What YjbQ's Binding Face Asks of a Small Helical Protein

How does a small protein hold on to a sheet that is greasy in the middle and dotted with charge around it? That is the chemical problem here. The target is a YjbQ family protein from Archaea, and the site is mostly the face of its β-strands. Oily side chains want oily partners, while a histidine and a few charged groups want something polar. Every pose and every verdict below comes out of structure prediction; none of it is a measurement.

Target sequence: MRVYVKELSVSTKSRRDLVNITSLVEDAVRESGVSDGIALAFVAHATAALFANEDEPNLRRDYMALFERLVPQDGRYEHNKIDDNGDAHLLSALLKQHYIFPVKGGRLVRGTWQELFLAEFDGPRLRRITVVVMGDGGRS

Starting binder, 66 residues: QYEDYFEDLSEEELELYFKLTEEELKYLYKEFMEAYDGGNGEGMEMIEEDLIEAAIIYAALKKLLQ

Structure prediction before any mutation:
Amino acid sequence: MRVYVKELSVSTKSRRDLVNITSLVEDAVRESGVSDGIALAFVAHATAALFANEDEPNLRRDYMALFERLVPQDGRYEHNKIDDNGDAHLLSALLKQHYIFPVKGGRLVRGTWQELFLAEFDGPRLRRITVVVMGDGGRS
Amino acid sequence: QYEDYFEDLSEEELELYFKLTEEELKYLYKEFMEAYDGGNGEGMEMIEEDLIEAAIIYAALKKLLQ
């Protein structure tokens, strides 16, 4: 079993942003030489998250509309007594900060339409994502 | 961040924790893959949090030892 670690740097473009990072994780799998195992992605940020779903322009709008409906940017949050990002913390807390994909044949095992998103709630920022790929090296 | 927890340790202590974490990571990986290959979704869920934590600690220790 080998373990490969890669830190991704992703520049987000607005306060709330969705960045498809699937290809970056696939790149990390290829660089790892792992053919069979898992790939884990992790963000160590209290105002960002990871989630996996379809990358479709109307769905992107629907994700953003859902976030606004659940946690309005202009809502009243107690955290905003000491900062300006209480909404971002709440959205991050509703989601996850990690995701695991199986790896087979040197590729992520995922649904046909399943993509991994970095969700930014307090941008624009440079966000760090750690990818850990574990498993056996196989035939290239 | 786990990097903050380990930053005051000696190189010898960091290497020991790295070795122990690597052994734990290998064990948890094996258990997770057995559950995955067996279609055991409950088994995967039971192991997932520990596996993620071990992987994160491993990554932090590796960075500090570089």
């Amino acid at each position: 079993m080998r373990v490969y670690v890669k830190e991704l740097s992703v520049s987000t473009k607005s306060r709330r942003d969705l960045v498809n990072i699937t290809s970056l994780v696939e790149d990390a799998v290829r660089e790892s030489g792992v053919s069979d195992g898992i790939a884990l992605a992790f963000v160590a940020h209290a105002t960002a998250a990871l989630f996996a779903n379809e990358d479709e322009p109307n769905l992107r709008r629907d994700y953003m509309a859902l976030f606004e409906r659940l946690v309005p940017q202009d809502g009243r949050y107690e955290h905003n007594k000491i900062d300006d990002n209480g909404d971002a913390h709440l959205l991050s807390a509703l989601l996850k900060q990690h995701y695991i994909f199986p790896v087979k044949g040197g590729r992520l095992v995922r649904g046909t339409w399943q993509e991994l998103f970095l969700a930014e709630f307090d941008g624009p920022r440079l966000r760090r994502i750690t990818v850990v790929v574990m498993g056996d090296g196989g035939r290239s | 961040q786990y990097e903050d927890y380990f930053e005051d340790l000696s190189e010898e202590e960091l290497e020991l924790y790295f070795k122990l974490t690597e052994e734990e990571l290998k064990y948890l990986y094996k258990e997770f893959m057995e559950a995955y290959d067996g279609g055991n979704g409950e088994g995967m869920e039971m192991i997932e949090e520990d596996l993620i934590e071990a992987a994160i600690i491993y990554a932090a220790l590796k960075k500090l030892l570089q």

On the target, I38, L40, F42, I100, V132 and M134 make up much of the greasy surface, with H98 among them and E7 and K96 as charged neighbors. The binder lays two helices across it. Helix 2 brings L25, K26, Y29, F32, M33 and Y36; helix 3 brings E48, L51, I52, A55, I56, Y58 and K63. Each mutant is compared with the parent, the best design so far, and its swaps are carried forward only if it is predicted to bind better.

Q: Begin at the binder's first residue, in a loop, and at position 25 on helix 2. What do Q1L and L25Y do together?

A: The mutant is predicted to diminish binding greatly. L1 leaves the target's A44 for F42. Y25 touches M1, I38 and M134 but loses the V3 contact that L25 had, and the whole binder moves. K26 lets go of M1, and Y29 gives up M1 and M134 while its side chain gains an H-bond to the backbone of G37. Perhaps the space at 25 suits leucine better than a bulky ring.

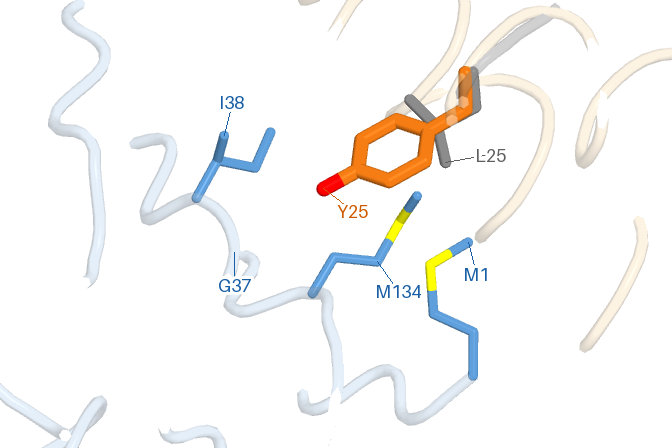
L25Y with the old side chain in gray, the new one in orange and target residues M1, G37, I38 and M134 in blue. Each close-up shows one of several predicted models, with close polar atoms joined by dashes; the text follows the consensus of the predictions, so the two can differ.

Q: The parent is still the starting design. Now take Y29N and Y36K on helix 2, with K62S on helix 3. Can smaller or more polar groups serve?

A: Binding is predicted to diminish greatly. Y29 spans M1, G37, I38, M134 and G135 on the target; N29 keeps only M1 and M134. K36 still rests against P102, and S62 loses the faint touch K62 had on V3 and V5. A likely factor is that asparagine is too small to cover what tyrosine covers, though three swaps came together.

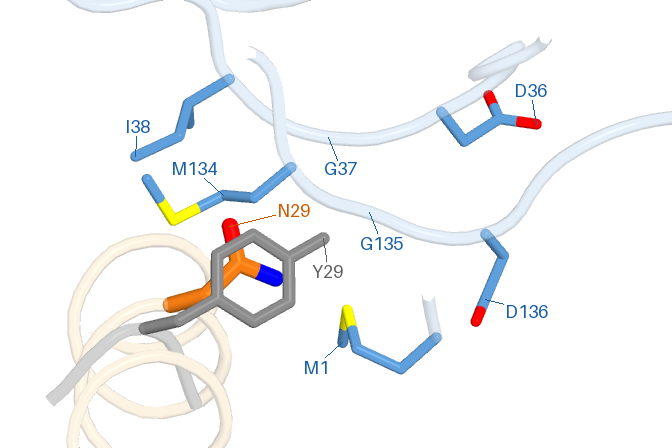
Y29N beside target residues M1, D36, G37, I38, M134, G135 and D136.

Q: Suppose position 25 gets a ring without a hydroxyl, L25F, while its helix 2 neighbor becomes polar, M33Q. What then?

A: Again a large predicted loss. In the parent, L25 sits on V3 and M134, and M33 on G37. The mutant's position on the target can't be modelled reliably, so there are no new contacts to read, and the cause stays open between the two swaps.

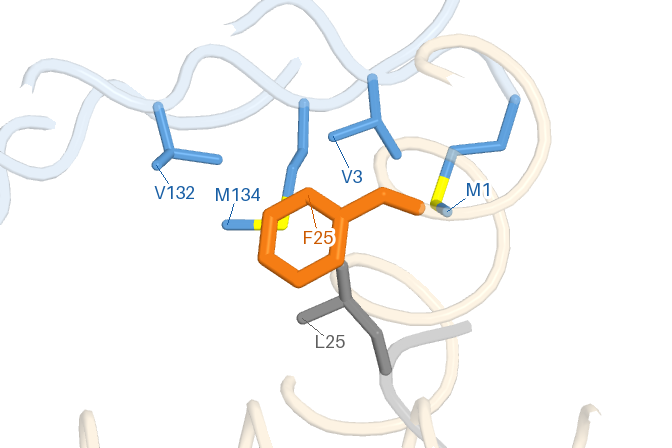
L25F, laid onto the earlier design's pose, near target residues M1, V3, V132 and M134.

Q: Next come Q1Y in the loop, Y29Q on helix 2 and I56L on helix 3. Does a longer polar chain at 29 do the tyrosine's job?

A: This mutant is predicted to diminish binding, plainly but less drastically. Q29 holds M1 and M134 and drops G37, I38 and G135. Y1 only grazes A44, and L56 stays on F42 as I56 did. M33 picks up I38 and P102, and E48 gains an H-bond to H98, but K63 loses its salt bridge with the target's E7. Glutamine, lacking the ring, may simply cover too little greasy surface.

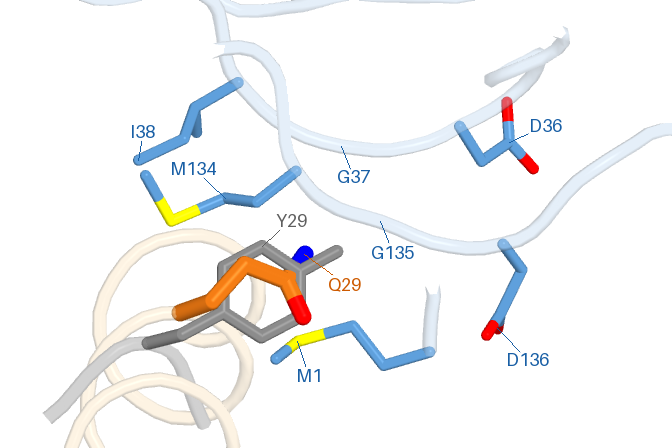
Y29Q beside target residues M1, D36, G37, I38, M134, G135 and D136.

Q: Try greasy replacements: Q1M in the loop, Y36V on helix 2 and a large I52W on helix 3. Is more oil better?

A: Not here: binding is predicted to diminish greatly. W52 keeps L40 and H98 and adds F42, but loses I100. V36 no longer reaches P102, probably because valine is too short, and M1 has only a light touch on A44. Which swap costs most can't be told.

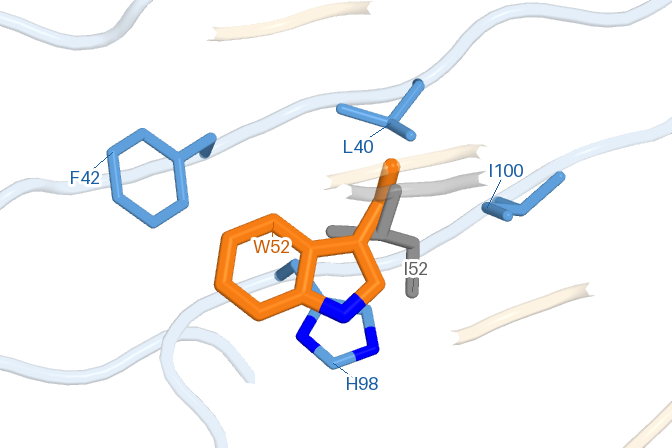
I52W beside target residues L40, F42, H98 and I100.

Q: What if the two helices get flexible or reshaped greasy chains, Y29M on helix 2 and I52L on helix 3?

A: Predicted binding hardly changes, so the parent stays. M29 keeps M1, I38 and M134 but loses G37 and G135. L52 exchanges I100 for F42 while holding L40 and H98. Nearby, K30 gains M1, and M33 gains I38 and P102. Methionine is long and oily, which may be why it stands in for tyrosine tolerably well.

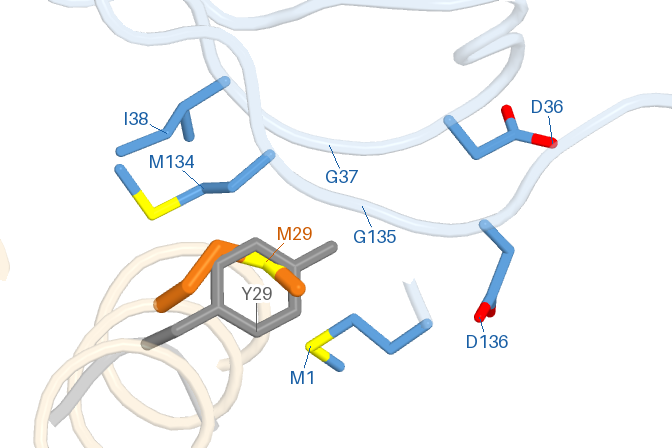
Y29M beside target residues M1, D36, G37, I38, M134, G135 and D136.

Q: Now put charge at two positions, M33K on helix 2 and A55D on helix 3, along with I56L. Can this face accept it?

A: The mutant is predicted to diminish binding greatly, and its placement can't be trusted. In the parent, M33 meets G37, A55 sits on L40 and V132, and I56 on F42. A negative charge at 55 would face two oily residues, a plausible reason for the loss, though not one this combination isolates.

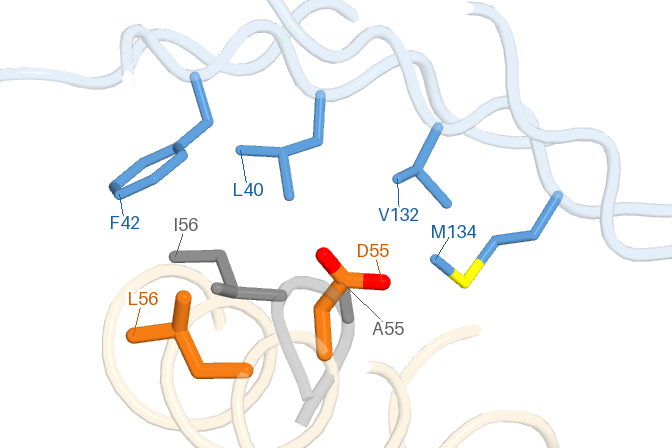
A55D and I56L near target residues L40, F42, V132 and M134.

Q: Staying on helix 3, what follows from a slightly larger greasy group, A55V, paired with K63H?

A: Binding is predicted to diminish plainly. V55 keeps L40 and V132 and even adds M134, so its contacts don't show a cost. H63, however, loses the salt bridge that K63 makes with E7. Histidine is shorter than lysine and mostly uncharged near neutral pH, which may explain part of the drop.

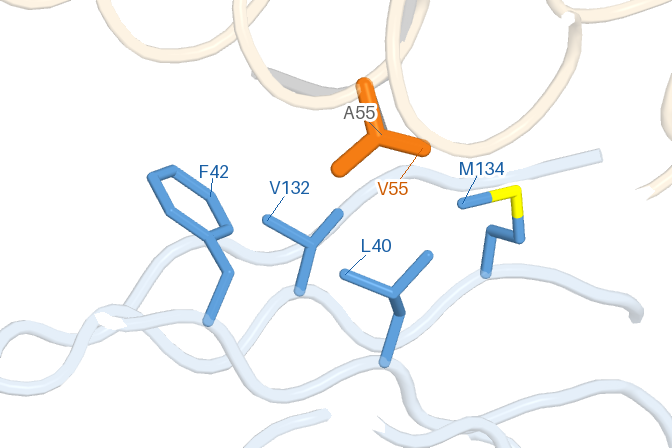
A55V beside target residues L40, F42, V132 and M134.

Q: Three swaps on helix 2 come next: F32W, M33Q and D37G. Does a bigger ring at 32 help in this company?

A: Here the mutant is predicted to diminish binding. W32 stays on I38 but trades I100 for P102. Q33 loses G37 and only brushes D136, while position 37 touches nothing before or after. Y29's side chain does gain an H-bond to the backbone of D36. Giving up the oily M33 may hurt, but the tryptophan isn't tested alone.

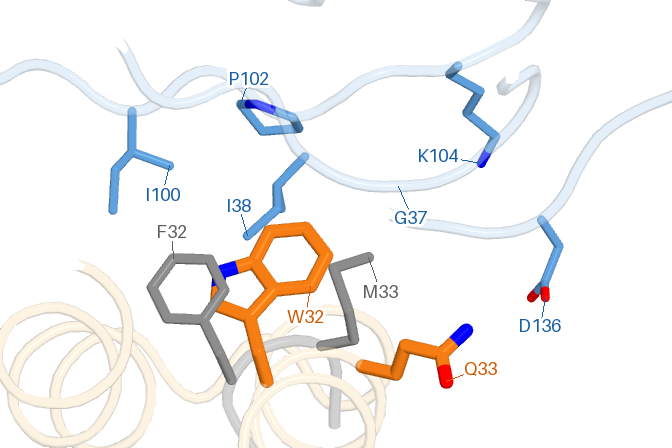
F32W and M33Q beside target residues G37, I38, I100, P102, K104 and D136.

Q: On helix 3, E48 sits on I100. What if it turns greasy, E48F, while K62E reverses a charge?

A: Binding is predicted to diminish greatly. F48 makes more contacts than E48, adding L40 and H98 to I100, yet the binder shifts. L25 loses M134, K26 loses M1, and Y29 loses G37; E62 keeps only a faint touch on V3. Losing the negative charge at 48 may matter, but the charge reversal at 62 could as well.

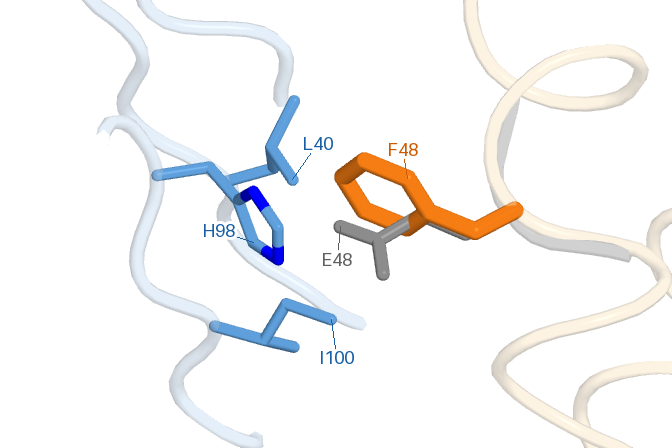
E48F beside target residues L40, H98 and I100.

Q: Consider Y29L on helix 2 with L51H on helix 3. Can the middle of the interface take a smaller oily group and a polar ring?

A: The predicted loss is large, and no reliable pose emerges. The parent's Y29 covers M1, G37, I38, M134 and G135, and its L51 sits on I38 and M134. Histidine is a more polar partner than leucine for those two oily residues, a possible reason, but the swaps aren't separated.

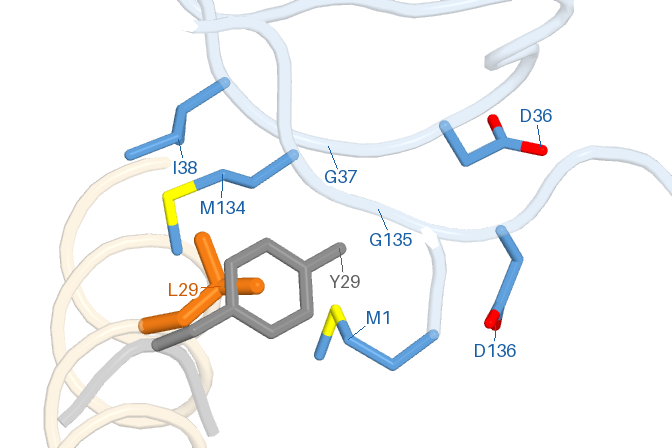
Y29L near target residues M1, D36, G37, I38, M134, G135 and D136.

Q: If a plain ring at 48 is one option, a ring with a hydroxyl is another. What of E48Y with I56L, both on helix 3?

A: This mutant, too, is predicted to diminish binding greatly. Y48 forms an H-bond to H98 and touches both H98 and I100, while L56 stays on F42. The contacts look richer, so they don't explain the result. The missing negative charge is one candidate.

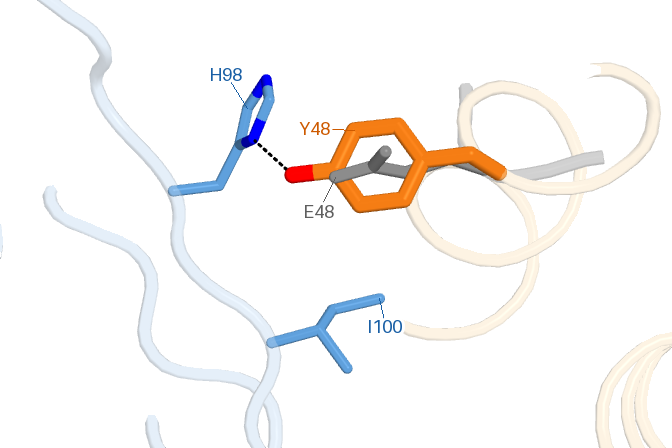
E48Y beside target residues H98 and I100.

Q: Now shuffle charge and grease: K26E and F32R on helix 2, K63F on helix 3. Which partners survive?

A: Few of the important ones, and binding is predicted to diminish greatly. E26 still meets M1, but R32 keeps I38 and loses I100. F63 cannot make the salt bridge to E7, and Y36 comes off P102. A charged arginine probably suits the greasy I38 and I100 poorly, though the other swaps may contribute.

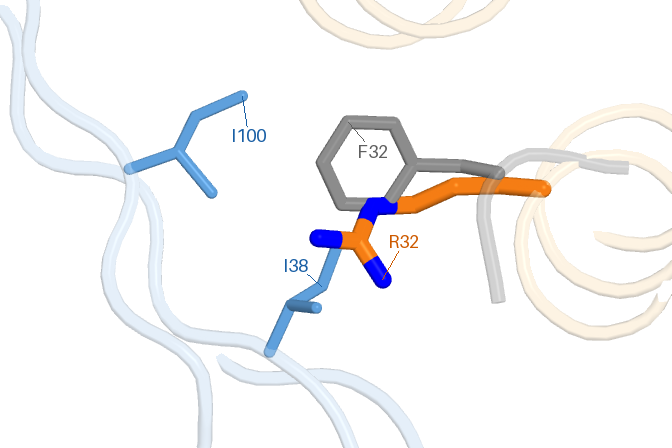
F32R beside target residues I38 and I100.

Q: Take Y36K on helix 2 with E48G and I52M on helix 3. Does a flexible oily chain at 52 make up for a missing side chain at 48?

A: It does not; the predicted loss is large. K36 still rests on P102, and M52 keeps L40, H98 and I100 while adding F42. G48 is left with the faintest touch on I100. Glycine has no side chain and tends to loosen helices, which may be the trouble.

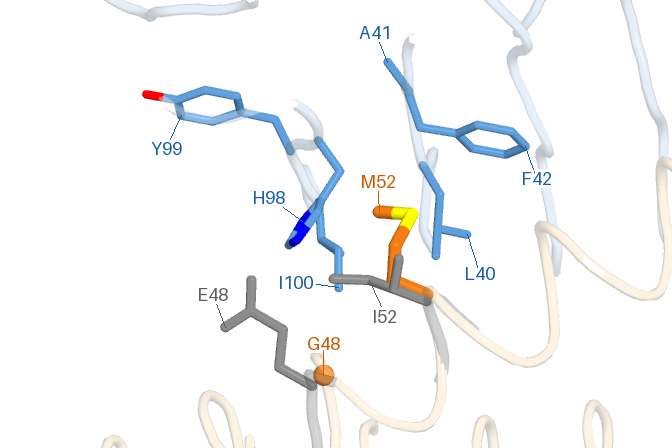
I52M and E48G beside target residues L40, A41, F42, H98, Y99 and I100.

Q: What happens with Y29L on helix 2 and I56W and Y58F on helix 3, all of them oily?

A: Binding is predicted to diminish plainly. L29 keeps M1, G37, I38 and M134, losing only G135. W56 holds F42 and adds A44, F58 stays on V3 and V5 like Y58, and Y36 gains K104. Almost everything is retained, so the contacts don't account for the drop.

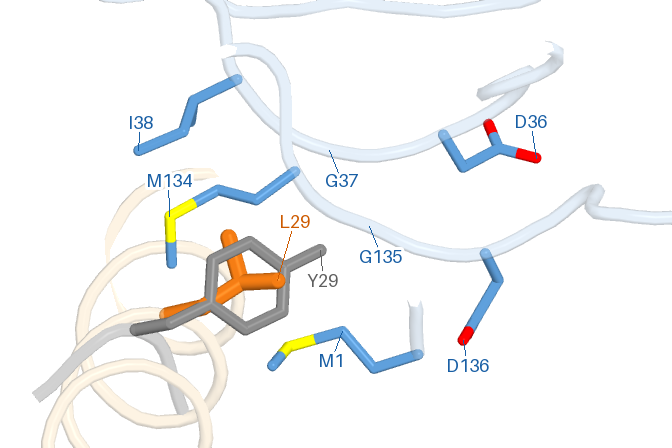
Y29L beside target residues M1, D36, G37, I38, M134, G135 and D136.

Q: Put the largest side chain at 33 on helix 2, M33W, and a proline within helix 3, E48P. Will the binder still sit properly?

A: The model finds no dependable placement, and binding is predicted to diminish greatly. The parent's contacts at stake are M33 on G37 and E48 on I100. Proline commonly disrupts helices, so E48P is a reasonable suspect, but M33W isn't cleared.

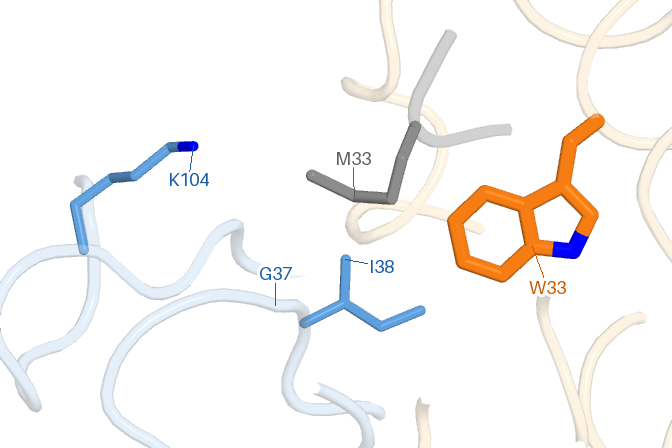
M33W, laid onto the earlier design's pose, near target residues G37, I38 and K104.

Q: Return to F32W on helix 2, now with A59V on helix 3. Does the company it keeps matter?

A: This mutant is predicted to boost binding, and it becomes the parent. W32 holds I38 and I100 and adds P102. V59 sits firmly on V5, F42 and T130, where A59 only skimmed V5, T130 and V132. E49 gains an H-bond to H98, while L51 loses I38 and A55 loses V132. Larger oily groups probably cover more of the greasy surface, though the two swaps share the credit.

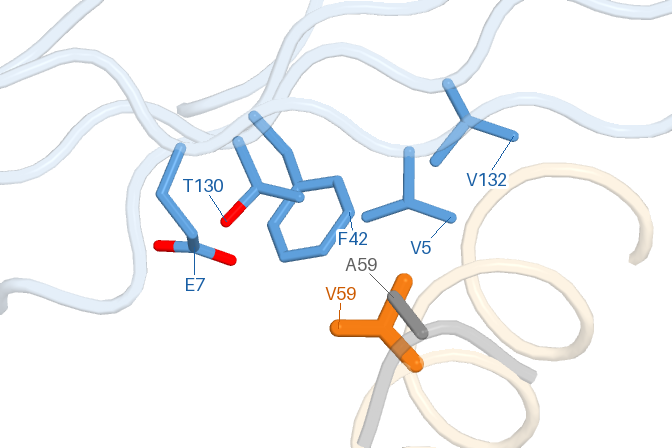
A59V beside target residues V5, E7, F42, T130 and V132.

Q: From this new parent, carrying W32 and V59, try L20M on helix 2 with I52N and I56Q on helix 3. Can polar groups replace two isoleucines?

A: Together they are predicted to boost binding again, and the mutant becomes the parent. N52 gives up L40 and I100 but forms an H-bond to H98, and Q56 stays on F42. M20 touches nothing, as L20 did. E48 now makes a salt bridge with K96, and L51 gains M134, while E49 loses its H-bond to H98. A polar asparagine plausibly suits the histidine, but the gain belongs to the set.

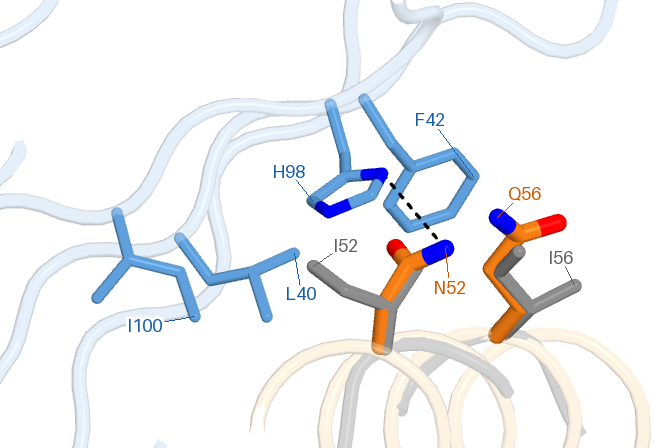
I52N and I56Q beside target residues L40, F42, H98 and I100.

Q: With all five of those swaps in the parent, what do L25S on helix 2 and Q56K and V59T on helix 3 do?

A: Binding is predicted to diminish greatly. S25 keeps M134 but loses V3, K56 stays on F42, and T59 has only slight contact with V5, E7, F42, T130 and V132. Y29 loses M134 and M33 loses G37, despite a new salt bridge from D37 to K104 and A55 regaining V132. Serine and threonine are more polar than what they replace, a likely handicap against oily partners.

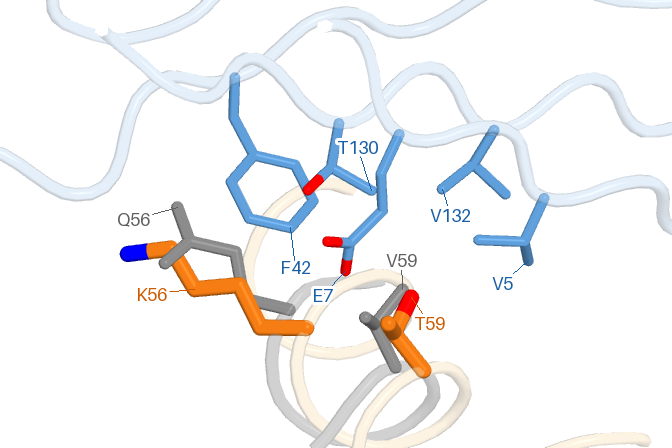
V59T and Q56K beside target residues V5, E7, F42, T130 and V132.

The best design overall is therefore the parent of that last mutant, with F32W, A59V, L20M, I52N and I56Q. It is predicted to bind better than the starting design, and its modelled interface is confident.

Final binder: QYEDYFEDLSEEELELYFKMTEEELKYLYKEWMEAYDGGNGEGMEMIEEDLNEAAQIYVALKKLLQ

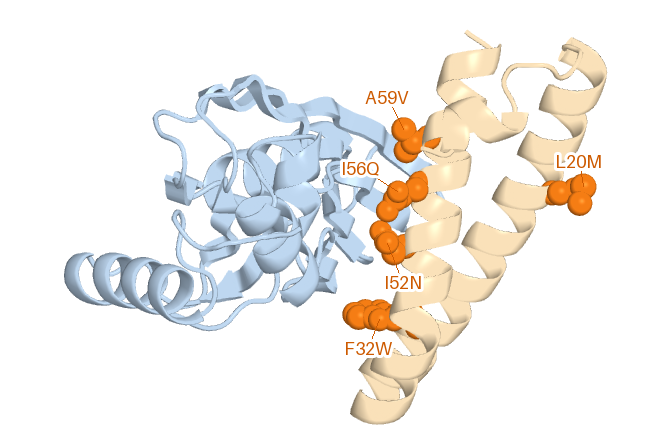
The whole final complex, target in pale blue and binder in pale orange, with the swapped side chains L20M, F32W, I52N, I56Q and A59V as orange spheres.

So what does this target want from a binder? On helix 2, the predictions favor leucine at 25, against V3 and M134; tyrosine, phenylalanine and serine all appear in mutants with large predicted losses. Position 29 wants a broad or long side chain over M1, I38 and M134: tyrosine serves, methionine looks tolerable, and asparagine, glutamine and leucine appear only in weaker mutants. Tryptophan at 32 can span I38, I100 and P102, but its benefit appears only alongside A59V. Keeping M33 and Y36 is the safer choice, since no mutant changing either is predicted to gain.

On helix 3, the predictions favor glutamate at 48, near H98 and K96; phenylalanine, tyrosine, glycine and proline all came with large losses, never alone. Leucine at 51 suits I38 and M134, small alanine at 55 faces L40, and oily valine at 59 covers V5, F42 and T130. Asparagine at 52 can pair with H98, and glutamine at 56 can rest on F42, though those two were only tried together. Lysine at 63 answers E7, and both mutants that replace it are predicted to be weaker.

The broad lesson is to match grease with grease, and to place polar or charged groups where H98, K96 and E7 can answer them. Avoid charge facing the oily strands, and avoid trusting a longer list of contacts by itself: several mutants gained contacts and were still predicted to bind less well. Because most swaps came in groups, these are leanings to test, not rules.